# Mutating a minibinder against RsfS

The target is ribosomal silencing factor RsfS.

Target sequence: MARKQKASSQPTAEALLALVEQSLDDNKADDIKVIPLEGKSDIADFMVVASGTSGRRLDSITEHLLGRLKTAGVKGMHAEGRQSGEWVLVDAGDVIVHLFRPEFREHYAIEKLWEAEFSNRVSQEAWPA

Starting binder sequence: MRLIERRRIVLPKKFKEELVKIEKEFVENLRKFGFIEEASIEVYEEGDNVVLIMTGEFDSRAKMAWFVGGWPTNYVTFEEVEEEEQ

The predicted pose of the binder on its target:
Amino acid sequence: MARKQKASSQPTAEALLALVEQSLDDNKADDIKVIPLEGKSDIADFMVVASGTSGRRLDSITEHLLGRLKTAGVKGMHAEGRQSGEWVLVDAGDVIVHLFRPEFREHYAIEKLWEAEFSNRVSQEAWPA
Amino acid sequence: MRLIERRRIVLPKKFKEELVKIEKEFVENLRKFGFIEEASIEVYEEGDNVVLIMTGEFDSRAKMAWFVGGWPTNYVTFEEVEEEEQ
């Protein structure tokens, strides 16, 4: 998918990331992790993963985040899954945010699968060349 | 909106069974979350390597970001994606 064209009045990707991180931290989201998407996909510049302890917490964190993004002039925002109680996905253009309850995040901690067990074994038994 | 992303993973062939297990579990997890509309996995051996190609279809950028964001770049190449607009 081609990325939505950046309007000249929008925050830079780095400014947007900082705003997202601050909002999540201010609203006590846990274990905030930033994953740069450079070299992986052009759909966004950053993916941010964080946790909230309950569905109500996820929705509260999401509400504050969307408000902060709106105030910053972000257009075309889209949130999914607010009613699930399990996860929320926020598309803010250059930054995409994933909010999970800890048990879902730990069970489906995809960002760690390749870094921990499998990647270590591949590295230890790496190709000779 | 319909987004298609394809990933190609190349590892030494001794890792074939583990790679297939990991990738199938990944797709099953994406299905449980509702993050993927359709997925296919193609696996074959090429010389001393196993090649796995996974193609996913998504209805939002956020879901596709999850698909691409959790993978290391050392062993994975990302192929050009065709977008279908509605």

All structures and binding outcomes here come from computation rather than experiment.

## 1. A62F/V81W

Binder Ala62, in helix 2, rests against target Leu89 and hydrogen-bonds through its backbone to target His98. Binder Val81, in strand 4, has no lasting contact. Predicted affinity for A62F/V81W is flagged as sharply down, so the starting sequence remains the working design. No reliable bound arrangement emerges, possibly because a phenyl ring cannot fit where alanine lies so close to the target's sheet.

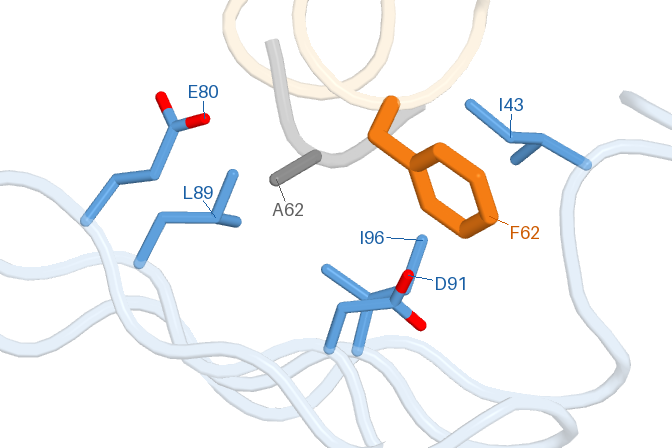
A62F near target Leu89, Asp91 and Ile96, with the old side chain gray, the new one orange and target residues blue. Only one of the repeated predictions is pictured each time, with dashes for its possible hydrogen bonds; some don't hold up in repeat predictions, and the text doesn't count them.

## 2. N29W/V68T/T73W

Binder Asn29 (helix 1), Val68 (helix 2) and Thr73 (loop) touch target Tyr108, Ser41 and Lys40, respectively. Against the target, N29W/V68T/T73W makes for a worse predicted binder and is dropped. Its placement is uncertain. Two new tryptophans may crowd the interface, but no mutation can be singled out.

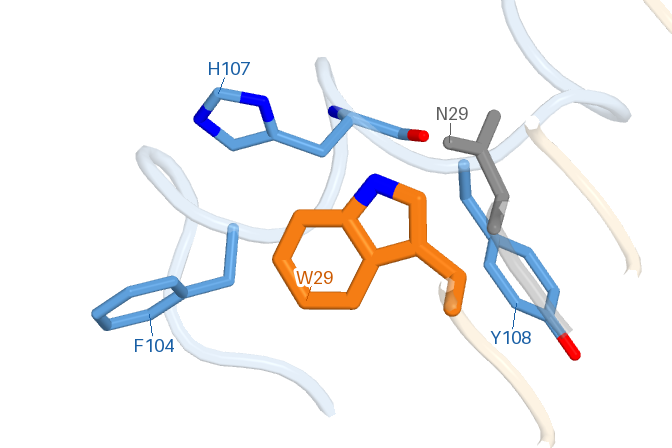
N29W beside target Phe104, His107 and Tyr108.

## 3. F33Q/V68Y

Binder Phe33, in helix 1, meets the target's aromatic Trp87, Phe104 and Tyr108, while binder Val68 touches target Ser41. This pair of mutations tends to worsen modelled binding greatly and is not kept. The complex is poorly defined. Polar glutamine probably suits the aromatic patch badly, and tyrosine may be too large at position 68.

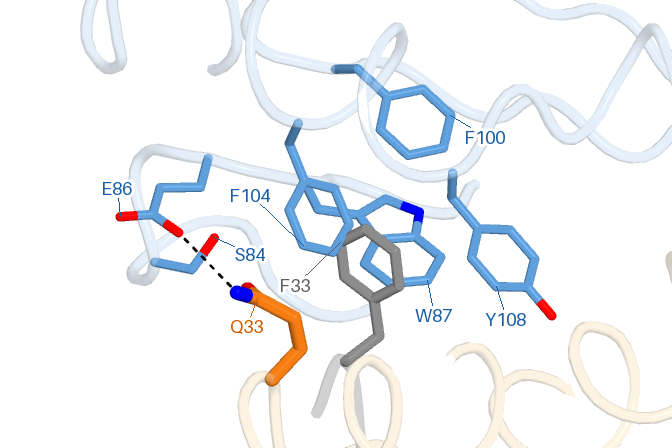
F33Q among target Trp87, Phe100, Phe104 and Tyr108.

## 4. R61D/G70K

In helix 2, binder Arg61 forms a salt bridge with target Asp91 and hydrogen-bonds to the backbone of target Ile43 and Gly93. Binder Gly70 grazes target Ile110 and Glu111. If R61D/G70K is made, binding is predicted to be far poorer, so the working design stands. No dependable complex results. Aspartate would face another negative charge, a plausible cause, though the added lysine may also matter.

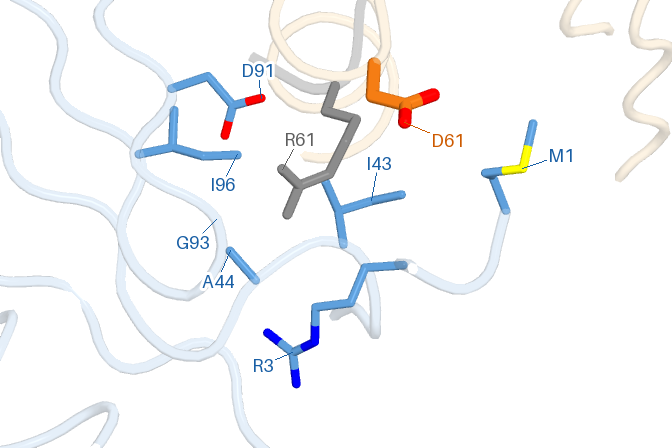
R61D with target Ile43, Asp91 and Gly93.

## 5. M1A/S60H

Binder Met1 has no stable contact, while binder Ser60, just before helix 2, hydrogen-bonds to target Glu80. Variant M1A/S60H, modelled against the target, shows a large loss in affinity and is discarded. Its binding position is unresolved. The larger histidine may be unable to reproduce serine's short polar link.

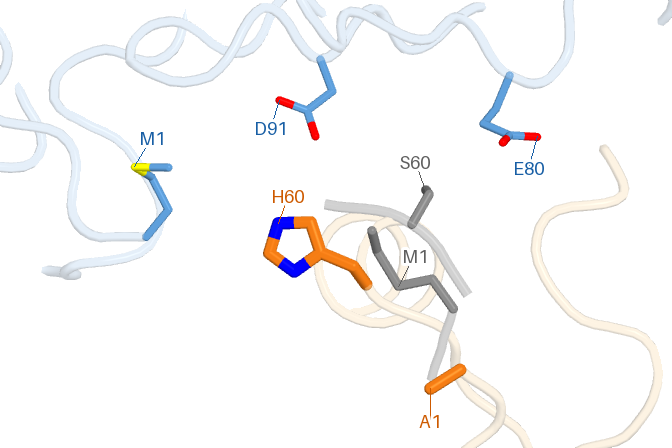
S60H and M1A, with target Met1, Glu80 and Asp91.

## 6. M1T/F35V

Consider M1T/F35V, which changes the binder's free Met1 and its loop residue Phe35, a partner of target Trp87, Leu89 and Phe100. Relative to the working design, predicted affinity is lowered, and neither mutation is kept. The variant cannot be placed reliably. Valine is probably too short to span this hydrophobic patch.

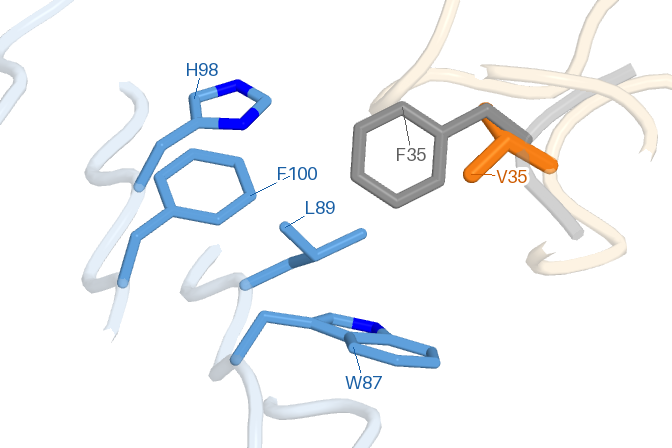
F35V laid onto the earlier design's pose, near target Trp87, Leu89 and Phe100.

## 7. L3G/E23R

Binder Leu3, in strand 1, makes no consistent contact, and binder Glu23, in helix 1, only brushes target Trp114. The computed affinity flag for L3G/E23R reads far down, and the variant is dropped. No clear binding mode appears, and the contacts do not explain the loss. Glycine might destabilize the strand.

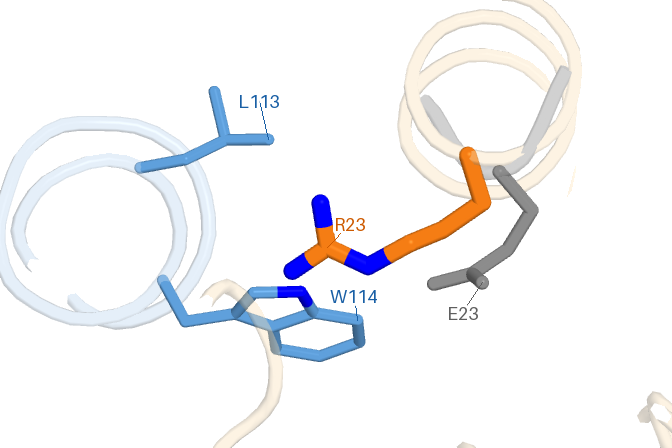
E23R laid onto the earlier design's pose, beside target Leu113 and Trp114.

## 8. F33L/V76D

Binder Phe33 lies against target Trp87, Phe104 and Tyr108, while the binder's loop residue Val76 has no regular partner. Against the target, F33L/V76D makes for a better predicted binder and becomes the working design.

Leu33 keeps target Tyr108, and Asp76 stays unengaged. Binder Tyr75 gains target Phe118, while binder Ile9 and Leu19 lose target Trp114. These contacts do not readily explain the gain, but position 33 evidently needs no ring. Leucine, unlike glutamine, preserves its hydrophobic character.

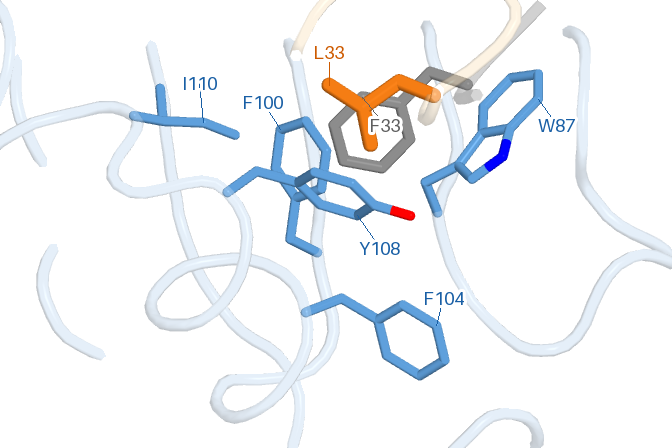
F33L among target Trp87, Phe104 and Tyr108.

## 9. F26I/R61N/W71M

In the working design, binder Phe26 has no persistent contact, Trp71 skims target Lys40, and Arg61 retains its links to target Ile43, Asp91 and Gly93. Mutating all three tends to worsen predicted binding severely, and none is carried forward. The bound geometry is uncertain. Asparagine lacks arginine's charge and reach, which again suggests, without isolating it, a role for Arg61.

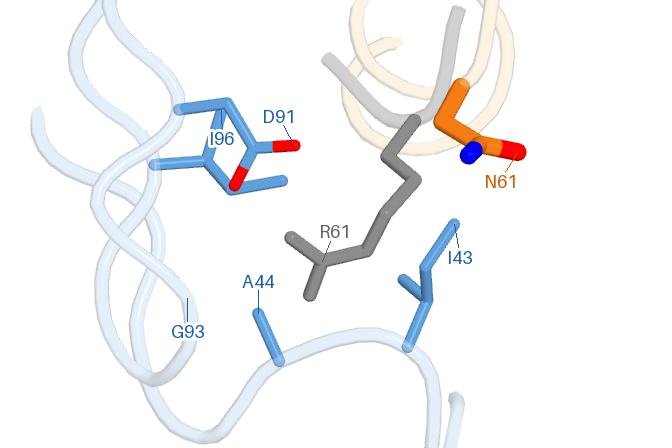
R61N with target Ile43, Asp91 and Gly93.

## 10. L11F/Y75R

Binder Leu11 (strand 1) and Tyr75 (loop) share target Phe118 and Val122, and Tyr75 also meets target Ser119. If L11F/Y75R is made, binding is expected to be comparable, so the working design stays.

The binder shifts: Phe11 moves to target Trp127, and Arg75 finds no stable partner. Binder Asn49 gains target Pro128 as binder Phe15 loses target Phe118, so new contacts may offset lost ones.

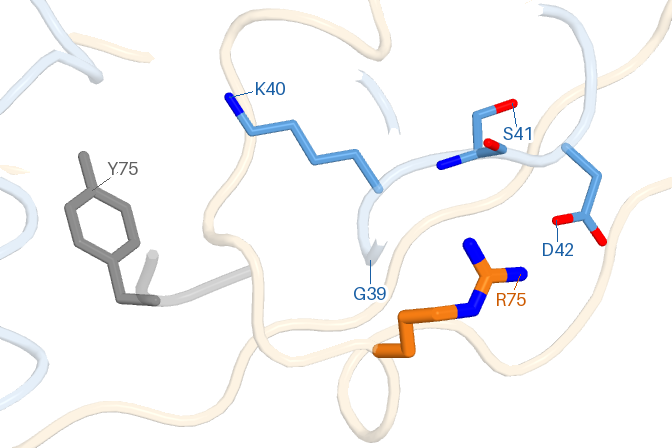
Y75R with the old binder laid onto the new pose, near target Gly39, Lys40, Ser41 and Asp42.

## 11. L11I/G70Q/Y75L

Binder Leu11 and Tyr75 sit on the target helix bearing Phe118 and Val122, while binder Gly70 just reaches target Met47. Variant L11I/G70Q/Y75L shows a large gain in computed affinity and is adopted as the working design.

Ile11 keeps both helix contacts, Leu75 meets target Trp114, and Gln70 lightly touches target Ile35, Met47 and Glu111. Binder Ile9 and Leu19 regain Trp114, and binder Arg7 hydrogen-bonds to the backbone of target Lys40. Together, the mutations may let aliphatic side chains close more snugly around the tryptophan.

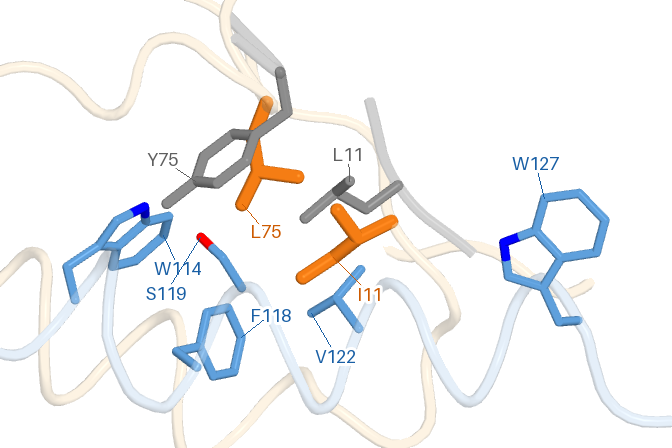
Y75L and L11I around target Trp114, Phe118 and Val122.

## 12. F67Y/G69A

Consider F67Y/G69A in the binder's helix 2, where Phe67 has no sustained contact and the Gly69 backbone hydrogen-bonds to target Lys40. Relative to the working design, predicted affinity is raised, and both mutations are carried forward.

Ala69 keeps that bond and adds contact with target Met47, while Tyr67 remains unengaged. Binder Val68, Pro72 and Thr73 gain contacts, although Arg61 and Trp66 lose some. The new methyl may fill a small gap and steady the helix, but a contribution from Tyr67 cannot be excluded.

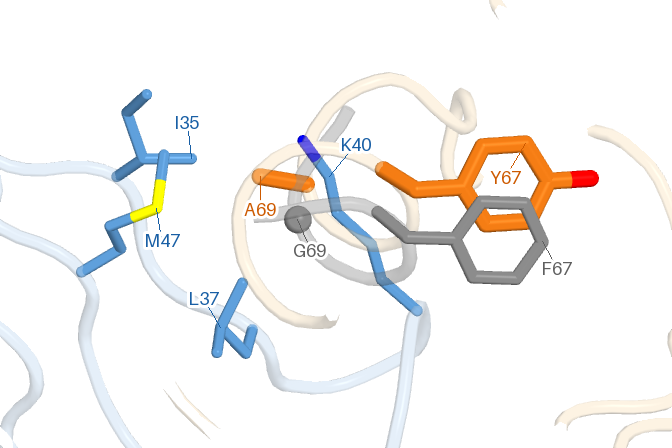
G69A and F67Y, with target Ile35, Leu37, Lys40 and Met47.

## 13. I11L/F35W

Binder Ile11 touches target Val122, and binder Phe35 covers target Trp87, Leu89 and Phe100. Predicted affinity for I11L/F35W is flagged as steeply down, leaving the working design unchanged.

Trp35 retains only Trp87 of those three partners, and Leu11 moves to target Trp127. With valine also unfavorable in variant 6, phenylalanine may be the best-fitting size, although each test includes a second mutation.

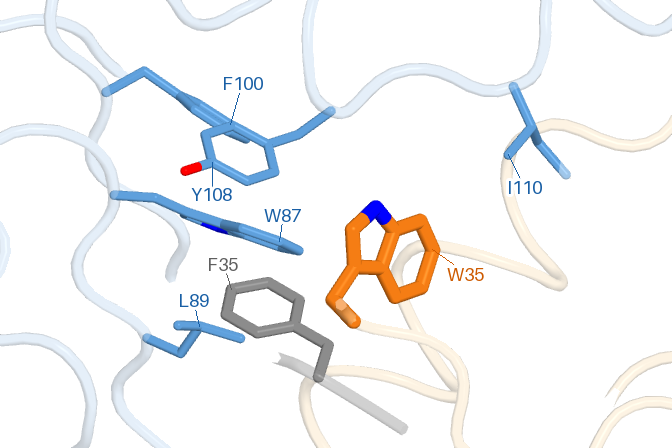
F35W beside target Trp87, Leu89 and Phe100.

## 14. F15Y/L75S

The binder's loop residue Phe15 lies along target Phe118, Arg121, Val122 and Glu125. Binder Leu75 contacts target Trp114, Ser119, Val122 and Ser123. Against the target, F15Y/L75S makes for a much worse predicted binder and is set aside.

Tyr15 keeps only Phe118 and Val122, Ser75 merely grazes target Trp127, and binder Glu18 loses its salt bridge to target Arg121. Reduced hydrophobic coverage of this target helix is a likely cause.

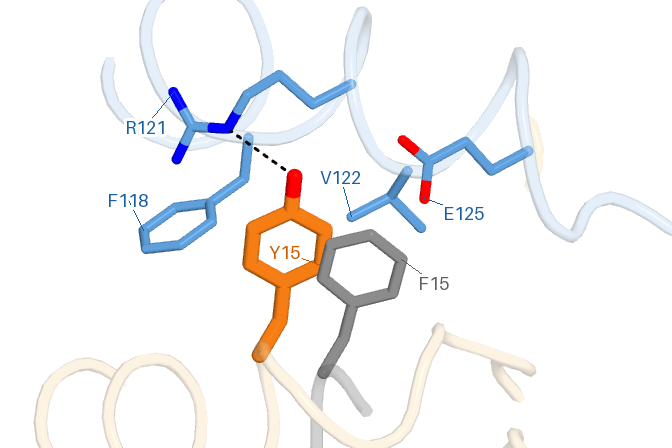
F15Y against target Phe118, Arg121, Val122 and Glu125.

## 15. K63R/L75F

Binder Lys63, in helix 2, forms a salt bridge with target Glu80, and binder Leu75 spans target Trp114 and the following helix. K63R/L75F tends to leave modelled binding about where it is and is not adopted.

Arg63 preserves the salt bridge, while Phe75 settles against target Phe118, Ser119 and Val122. Conserving charge at one site and hydrophobicity at the other probably accounts for the tolerance.

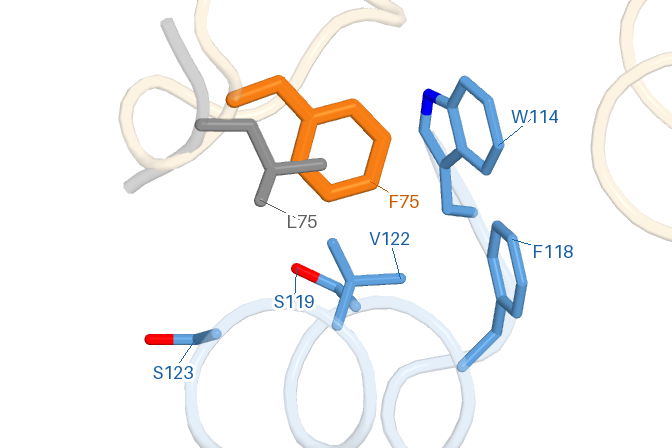
L75F near target Trp114, Phe118, Ser119 and Val122.

## 16. F26Q/W71D

Binder Phe26 (helix 1) and Trp71 (loop) both lean on target Trp114, and the Trp71 backbone hydrogen-bonds to target Lys40. If F26Q/W71D is made, binding is predicted to be poorer, so the working design is retained.

Gln26 hardly reaches Trp114, and Asp71 only skims target Lys40 and Glu115. Binder Arg7 also loses its hydrogen bond. The polar replacements probably leave the target's tryptophan less well covered.

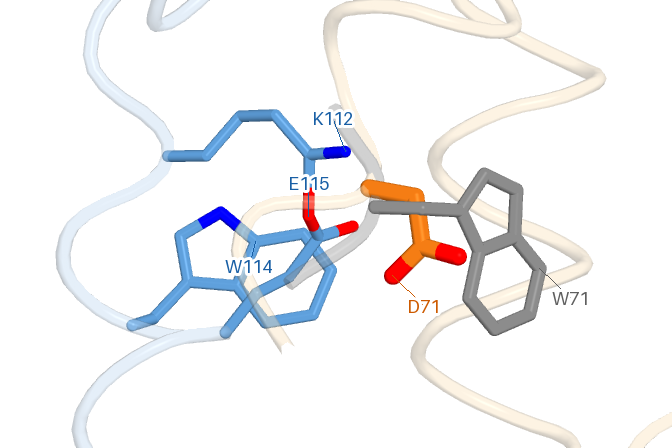
W71D beside target Lys112, Trp114 and Glu115.

## The resulting design and what RsfS favors

The best design overall is variant 12, which carries L11I/F33L/F67Y/G69A/G70Q/Y75L/V76D and is predicted to bind far better than the start, with a confidently modelled interface.

Final sequence: MRLIERRRIVIPKKFKEELVKIEKEFVENLRKLGFIEEASIEVYEEGDNVVLIMTGEFDSRAKMAWYVAQWPTNLDTFEEVEEEEQ

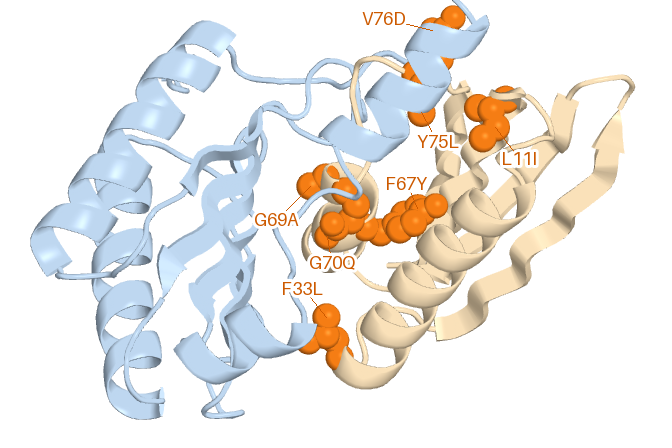
The whole final complex, with the target pale blue, the binder pale orange and side chains that differ from the start as orange spheres.

Because every variant combines mutations, preferences at single positions are inferences. The predictions favor hydrophobic cover over target Trp114, Phe118 and Val122, supplied by binder Ile11, Phe15, Ile22, Phe26, Trp71 and leucine or phenylalanine at 75. On the target's other hydrophobic patch, they favor binder Phe35 against Trp87, Leu89 and Phe100, and binder Leu33 against Phe104 and Tyr108.

In and beside helix 2, they favor binder Arg61 opposite target Asp91, and binder Ser60 with lysine or arginine at 63 opposite target Glu80. Alanine suits binder positions 62 and 69, where the helix runs close to the target.

The predictions disfavor variants that add bulk at 62, replace Ser60 or Arg61, resize Phe35, or make the hydrophobic contacts polar, although one with Arg75 holds level in a shifted pose. Residues with little target contact also call for care, as L3G/E23R shows.